# Fitting a helical minibinder to a Bacteroides peptidase domain

How does a small protein cover an oily surface whose borders are charged side chains and exposed backbone? Nonpolar groups gain from being hidden from water, while polar groups pay for burial unless they find a partner. That was the problem posed by this site on a Peptidase S24/S26A/S26B/S26C domain-containing protein from Bacteroides.

The target sequence, possibly a single domain of that protein: MERAIDRLLQFIEYLKKSEGEVKNAKVFEKKCGLSNGYIANSKKSNGSIGSDTIAKILSSFPQLNVEWICTGRGDMLKKGMAFFSEILGSRNVSIETARDNSMFPVIEQGSMVAVSQEPENELICGQIYAIYMPDDSIFFRYVSKVESAKILVVPANREPQYGTGQELNKKKIKEIKRVVGVVKSFL

The starting minibinder, 86 residues long: SNLTREEKRELFRGELVPHLNEYLKIAQKAEKGEGLEEVKRLLDALDDYKDRVRAAMGPGDDPLEMMEMFATMFQQPLRGMKKKLQ

Predicted starting complex, target first:
């Protein structure tokens, strides 16, 4: 039977993969202000986690779902928190706000958009890009065709005001970076 | 104080984005052993942000609660960076 401490270990393993700073249980205990060996002692006994200990954990990792840690029901992370947990671990992204609905319903106005900071060697047709113009405007589009000097970019939104696509001269684009994640504005 | 609930959400959401981007830039500097003052300033800015979100929060304002939690999530690695850089 899975115990609360067993689920906490699953969360620690998740943190190791998604964040760079939690590399083992000892580091986790220190970050949460838990006693040395707390996890090992809980494993040896009944595998429970006291409510005061849960509060300390949540102070450091508020993305953890209390119902899941206590019961196993639901998801490990609170709704909407996986995006931010991945940002904490990535550090190779920047965050932009979508200022219109041109990519609706894929990207809604007001959404936070994670944009890759990795050098873009080759544009991939069918993927979404953040396009930075010299006047500091930013917009999001699918790239549908790549030519030597031009690209064809296409909105997701079919409303007439966004058109069916446009050709952009590569030399007139300040930067073009791949979109790697989106969080809806209701958060 | 004249803002609708949705206008408050938009203001605080919009303010959070620059803080997240500053965090990402600071994290890169901290890997090089630099940026202690930037870390301290962002920690203070996030405390101020959370205080203002909390003061604006009404009963059942889940989006503002989430924004406060996001700020808390980013403060923890910043405290680690501060300790490492000192």
């Amino acid at each position: 039977m899975e115990r609360a401490i067993d689920r906490l270990l699953q969360f620690i393993e998740y943190l190791k993969k998604s964040e760079g700073e939690v590399k083992n249980a000892k580091v986790f205990e220190k970050k949460c202000g838990l006693s040395n060996g707390y996890i090992a002692n809980s494993k040896k006994s009944n595998g429970s986690i006291g409510s005061d200990t849960i509060a300390k954990i949540l102070s450091s990792f508020p993305q953890l779902n209390v119902e899941w840690i206590c019961t196993g029901r639901g998801d490990m992370l609170k709704k909407g928190m996986a995006f931010f947990s991945e940002i904490l671990g990535s550090r190779n992204v920047s965050i932009e706000t979508a200022r219109d609905n041109s990519m609706f319903p894929v990207i809604e106005q007001g959404s936070m958009v994670a944009v890759s900071q990795e050098p873009e060697n080759e544009l991939i047709c069918g993927q979404i890009y953040a396009i930075y113009m010299p006047d500091d405007s930013i917009f999001f589009r699918y790239v549908s065709k790549v030519e030597s000097a031009k690209i064809l970019v296409v909105p997701a939104n079919r409303e007439p005001q966004y058109g069916t696509g446009q050709e952009l001269n590569k030399k007139k684009i300040k930067e073009i970076k791949r979109v790697v994640g989106v969080v809806k504005s209701f958060l | 104080s004249n803002l609708t609930r949705e206008e408050k959400r938009e203001l605080f959401r919009g303010e959070l984005v620059p803080h997240l981007n500053e965090y990402l830039k600071i994290a890169q500097k901290a890997e090089k052993g630099e940026g202690l003052e930037e870390v301290k300033r962002l920690l203070d800015a996030l405390d101020d942000y959370k205080d203002r979100v909390r003061a604006a929060m009404g009963p059942g304002d889940d989006p503002l609660e989430m924004m406060e939690m996001f700020a808390t999530m980013f403060q923890q690695p910043l405290r680690g960076m501060k300790k490492k850089l000192q």

All structures and outcomes here were computed, and none was measured. Each variant was made from the best design so far and ranked against it. Residues belong to the binder unless identified as the target's.

## The nonpolar middle of the interface

The binder met the target with helices 1 and 3. The first design made two replacements on helix 3, D62E and F70M. D62 had no lasting contact with the target, while F70 rested against target M81 and F84. Together, the replacements were predicted to make the binder bind better.

E62 remained free, M70 kept the same partners, and Y23 gained a hydrogen bond to the backbone of target L88. Flexible methionine may have fitted more easily than a rigid ring, although neither replacement was tested alone. Both were carried forward.

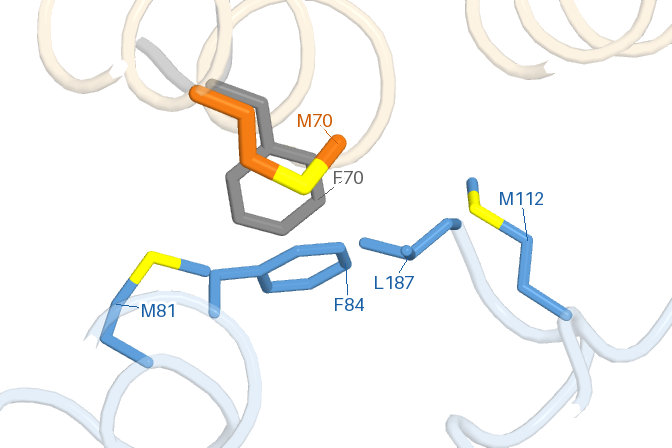
F70M beside target M81, F84, M112 and L187, with the old side chain in gray, the new one in orange and target residues in blue. Each close-up shows one of several predicted models, with close polar atoms joined by dashes; the text follows the consensus of the predictions, so the two can differ.

Next door, M69Y replaced a methionine that lay against target P62 and K78. When it was modeled, the complex was destabilized, so M69 stayed. Tyrosine reached the same residues, but M70 lost touch with target M81, and Q76 with target S60. The broad ring may have nudged this stretch of helix out of position.

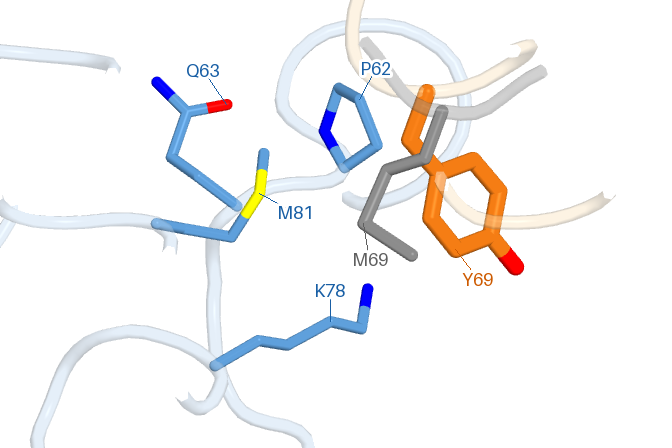
M69Y among target P62, Q63, K78 and M81.

On helix 1, L20K put lysine in place of a leucine that touched target F84 and I95. The predicted call was a large reduction in binding, and L20 was kept. The variant could not be placed reliably on the target. A likely reason is the cost of taking a charged amine out of water and setting it between hydrocarbon side chains.

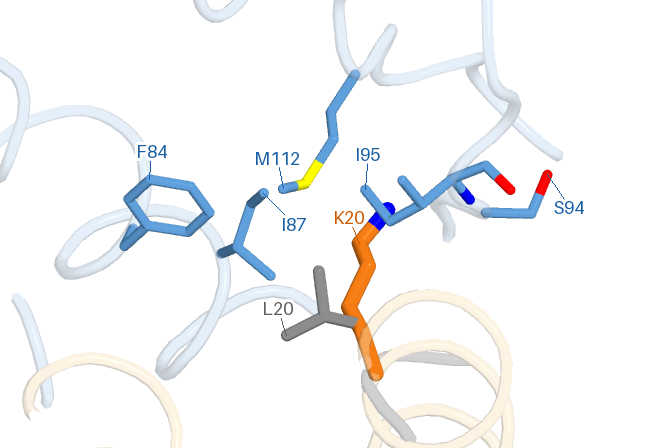
L20K laid onto the earlier design's pose, near target F84, I87, I95 and M112.

Another design combined Y23F on helix 1 with M70H on helix 3. Y23 leaned on target L88 and hydrogen-bonded to its backbone, while M70 touched target M81 and F84. Once both replacements were made, the modeled interaction was undermined, and neither was retained.

F23 still met target L88 but had no hydroxyl for the hydrogen bond. H70 kept methionine's partners and added target F186. The missing bond, a polar ring in oily surroundings, or both could have been responsible.

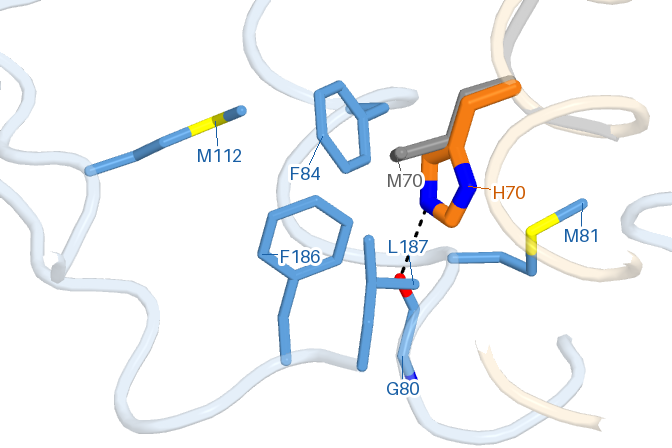
M70H with target M81, F84, M112 and F186.

M70Y changed only that methionine beside target M81 and F84. In silico, affinity declined relative to the best design so far, so M70 remained. Tyrosine held both contacts and reached target F186, while Q76 slipped away from target S60. Alongside the phenylalanine and histidine designs, this suggested that position 70 suited a flexible chain better than a ring, even a ring with an extra neighbor.

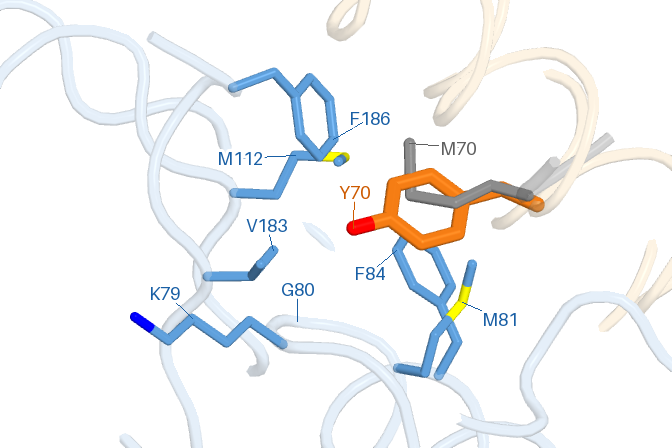
M70Y with target M81, F84, M112, V183 and F186.

## Along the target's strand and adjoining loop

V17R and N21M came together on helix 1. V17 nestled against target I95 and M112, and N21 touched target I95 while hydrogen-bonding to its backbone. The pair was predicted to make the binder bind far worse and was dropped.

No trustworthy bound arrangement emerged. Arginine brought bulk and charge to a nonpolar spot, and methionine could not reproduce asparagine's bond to the strand. Either could have caused the loss.

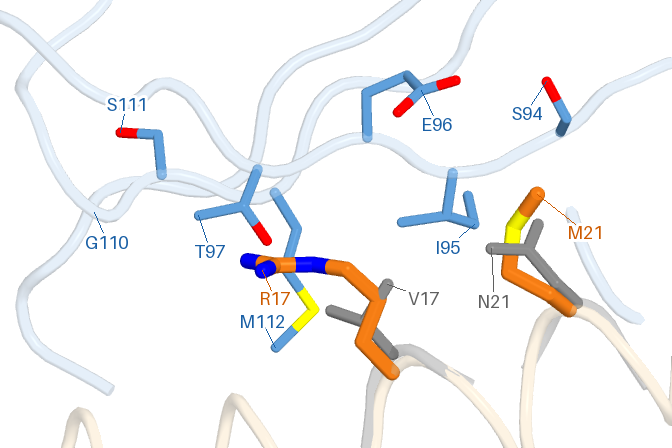
V17R and N21M superimposed on the earlier design's pose, beside target S94, I95, T97 and M112.

Farther along helix 1, Q28R replaced a glutamine that only grazed target R91 and N92. When it was modeled, the stability of the complex was essentially unaffected, and it was not adopted.

Arginine lay against target R91 and hydrogen-bonded to its backbone. R13 also picked up target M112, and F74 target I87. The cost of bringing two positive side chains together may have offset these gains.

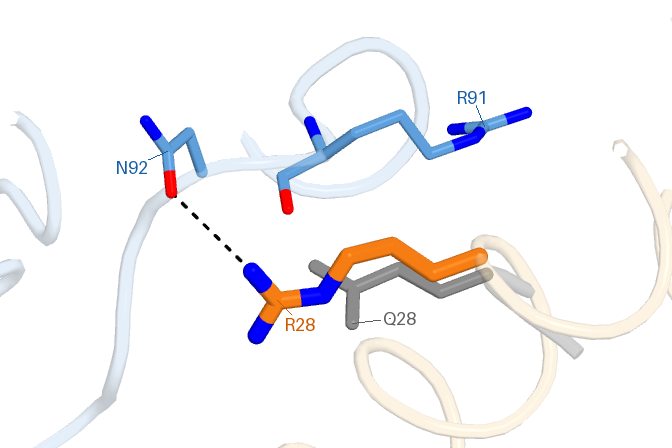
Q28R next to target R91 and N92.

Q28M put methionine at the same position, on the fringe of target R91 and N92. The prediction was enhanced binding, and this became the best design so far. Methionine also just brushed those residues, though F74 gained contact with target I87. That contact had appeared with arginine too, so the contacts did not explain the improvement.

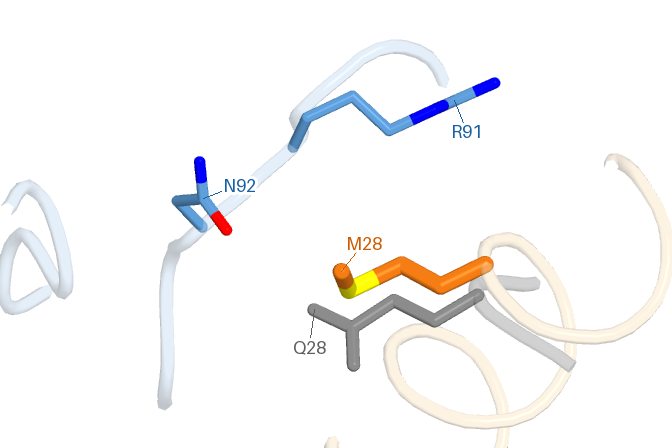
Q28M next to target R91 and N92.

## Around the target's short helix and C-terminal tail

On helix 3, F74M replaced a ring that pressed against target F84, I87 and L88. Once it was made, the predicted interaction was greatly strengthened, and the replacement was carried forward.

M74 kept target F84 and L88. L20 gained contact with target I87 and I95, and M69 with target Q63, while M73 and P77 let go of target L88. Removing the bulky ring probably allowed neighboring side chains to settle more comfortably.

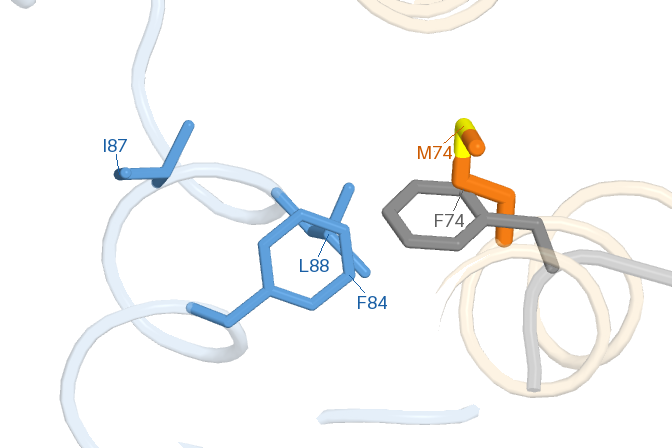
F74M against target F84, I87 and L88.

The next design paired R13D on helix 1 with M74E. R13 had only glancing contact with target G110 and the target's tail residues S185, F186 and L187. M74 sat against target F84 and L88. The pair was predicted to make the binder bind better, giving a new best design so far.

D13 touched and hydrogen-bonded to target T97, while E74 retained only target L88. R5 gained a hydrogen bond to the backbone of target L187, R9 met that same residue, and F12 reached target M112. The shorter aspartate may have let the start of helix 1 sit closer, but the pairing left open whether glutamate helped or was merely tolerated.

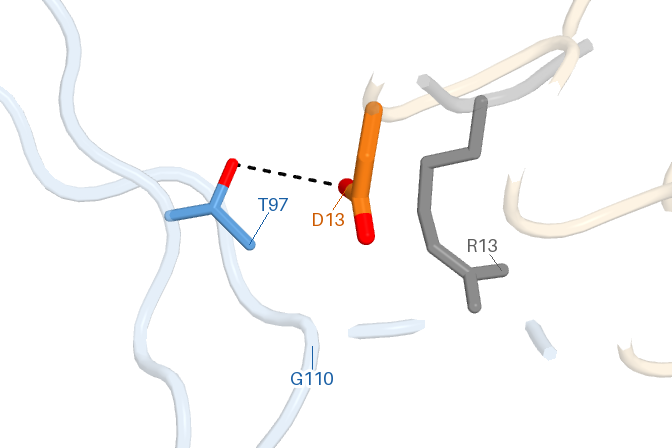
R13D near target T97 and G110, with the old binder laid onto the new pose.

## The charged rim and its nonpolar neighbors

R79K exchanged one positive residue for another on helix 3, where arginine lay against target E21. Computed affinity was about on par with the best design so far, and R79 stayed. Lysine also met target E21, while L24 gained target V93 and F12 lost target L187. Either long, positive side chain seemed adequate here.

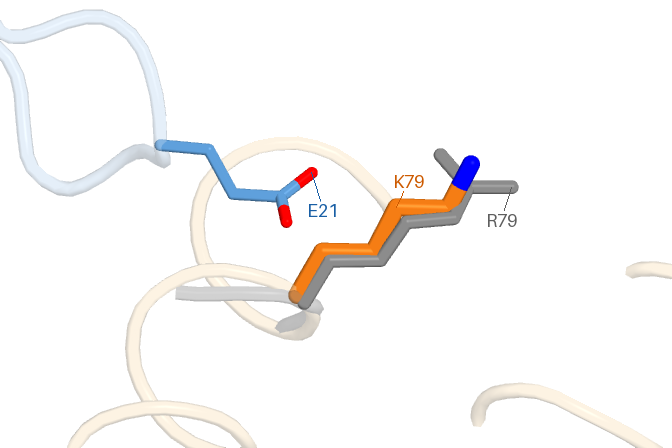
R79K beside target E21.

Y23I and E31Q were made together on helix 1. Y23 held target L88 through packing and a backbone hydrogen bond, and E31 lay against target R91 in a salt bridge. These replacements were expected to make the binder bind far worse, and both were discarded.

The prediction gave no dependable placement for the binder. Isoleucine lacks tyrosine's reach and hydroxyl, and glutamine lacks glutamate's charge, so neighboring attachments may have loosened at once.

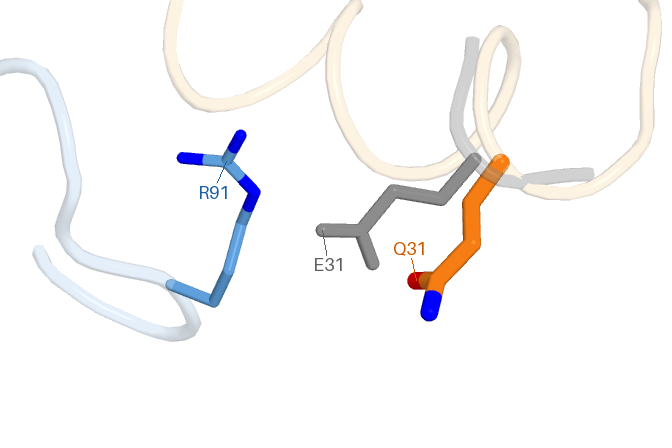
E31Q overlaid on the earlier design's pose, beside target R91.

On helix 3, M66E replaced a methionine resting on target F186. When it was modeled, the complex was severely destabilized, so M66 was kept. No convincing binding geometry was found. Glutamate is close to methionine in length, but its carboxylate was probably a poor partner for a nonpolar ring.

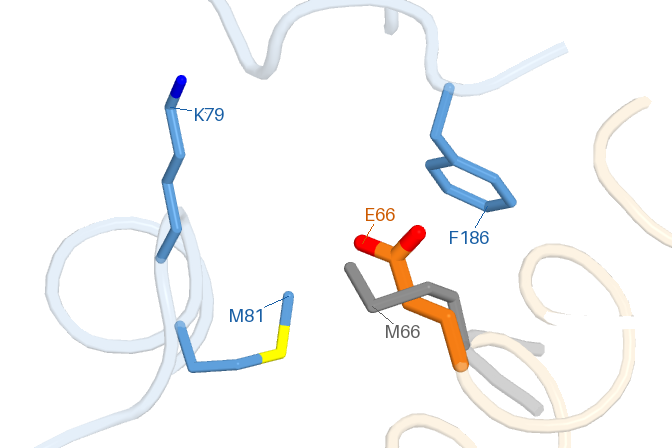
M66E placed on the earlier design's pose, near target K79, M81 and F186.

E31V and E74I replaced two glutamates, the first salt-bridged to target R91 and the second touching target L88. The predicted call was little or no change in binding, and both glutamates remained.

V31 had no persistent contact, I74 met target F84 instead of L88, and M28 picked up target R91. A loss at one site may have balanced a gain at the other. The salt bridge appeared dispensable here, which cast suspicion on Y23I in the earlier pair without proving it responsible.

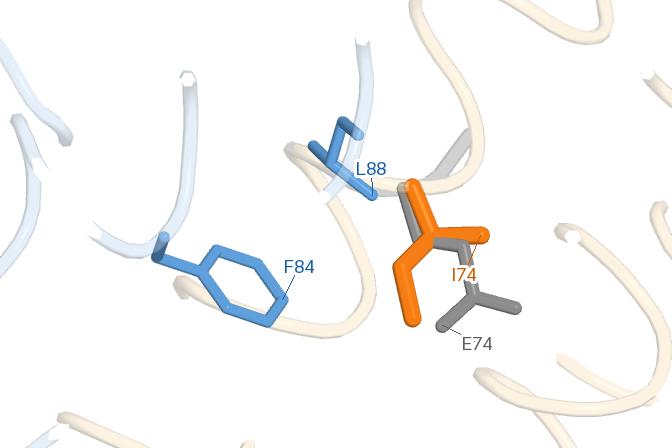
E74I with target F84 and L88.

A27D introduced an acid where a small helix 1 alanine touched target R91. Once it was made, the computed interaction was weakened, and A27 stayed.

Aspartate did form a salt bridge with target R91, and R9 gained a hydrogen bond to target S185. However, E31 lost its packing against target R91, as did D13 against target T97. The new acid may have competed for an arginine that already had a partner.

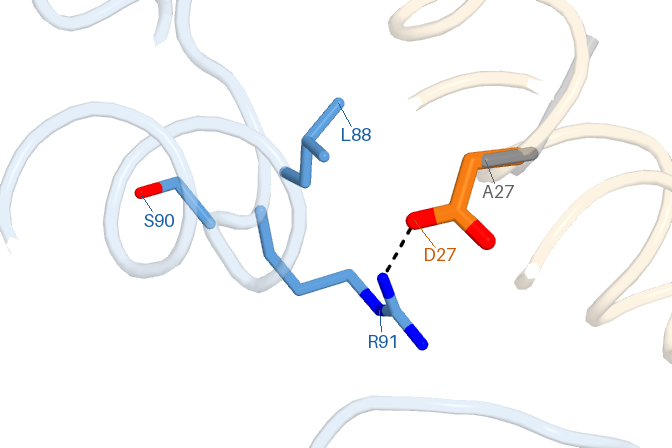
A27D near target L88, S90 and R91.

On helix 3, Q76R replaced a glutamine that touched target F61 and hydrogen-bonded to target Q63 and the backbone of target S60. In silico, affinity fell below that of the best design so far, so Q76 was retained.

Arginine kept the contacts with target S60 and F61 but traded the bond to target Q63 for a salt bridge with target E19. R79 also lost target E21, and distant D13 lost its hold on target T97. Accommodating the longer side chain may have shifted the whole binder.

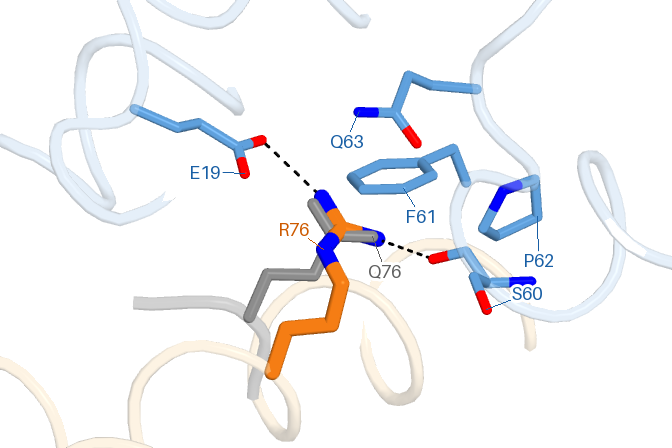
Q76R among target E19, S60, F61, P62 and Q63.

## The packing faces of the binder's helices

L24P on helix 1 was combined with R79L on helix 3. L24 touched target I95, and R79 lay against target E21. When the pair was modeled, the complex was strongly destabilized, and neither replacement was kept.

P24 only skimmed target R91, V93 and Q117, and L79 had no steady partner. Some contacts appeared elsewhere, but F12, V17 and L20 lost target L187, M112 and F84, respectively. Proline lacks the backbone hydrogen that helices use for bonding, so a distorted helix 1 was plausible, though losing the charge at position 79 may have contributed.

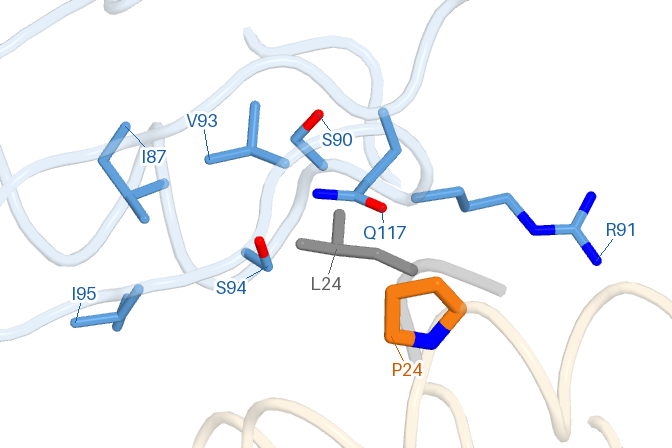
L24P with target R91, V93, I95 and Q117.

M69T and M70Y changed adjacent methionines on helix 3. M69 spanned target P62, Q63, K78 and M81, while M70 touched target M81, F84, M112 and F186. The prediction was sharply reduced binding, and both methionines stayed.

T69 reached only target P62 and M81, and Y70 lost target F186. On helix 1, F12 lost target F186, L20 lost target M112, and D13 lost its hydrogen bond to target T97. Tyrosine alone had been unfavorable in an earlier design, and threonine's short reach probably added to the cost.

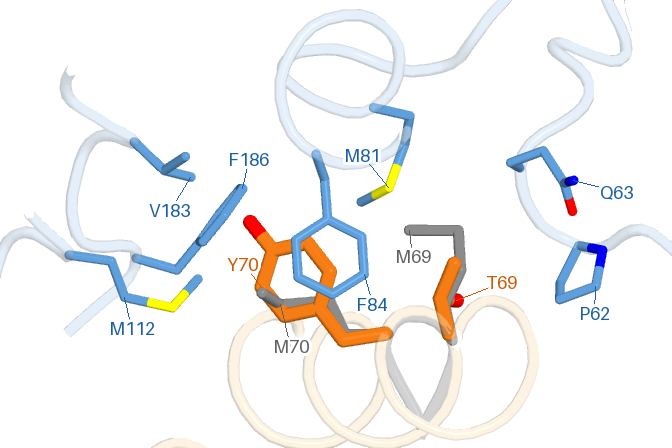
M69T and M70Y among target P62, Q63, M81, F84, M112 and F186.

## The whole interface

The best design overall was the one produced by R13D and M74E. Relative to the start, it carried R13D, Q28M, D62E, F70M and F74E, with position 74 passing through methionine on the way. It was predicted to bind far better than the start, with a confidently modeled interface.

Its sequence: SNLTREEKRELFDGELVPHLNEYLKIAMKAEKGEGLEEVKRLLDALDDYKDRVRAAMGPGDEPLEMMEMMATMEQQPLRGMKKKLQ

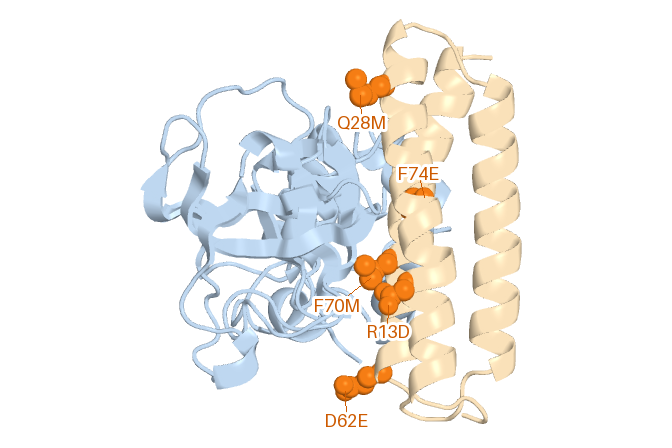
The final complex, with the target in pale blue, the binder in pale orange and side chains that differ from the start as orange spheres.

The predictions favored a nonpolar center, with V17, L20 and L24 covering target I95 and its surroundings, and methionines 66, 69, 70 and 73 spread over target M81, F84 and F186. Methionine was preferred to the rings tried at 69, 70 and 74, although 74 also accommodated glutamate or isoleucine in paired replacements.

Around that center, the favored design placed hydrogen-bonding side chains: D13 at target T97, N21 and Y23 at the backbone of target I95 and L88, and Q76 at target S60 and Q63. Alanine suited position 27, methionine suited 28, and either arginine or lysine served at 79.

The predictions argued against lysine at 20 and glutamate at 66 and, less directly, against arginine at 17 and proline within helix 1. They also disfavored the new salt bridges at 27 and 76, each of which came at the expense of contacts the binder already had.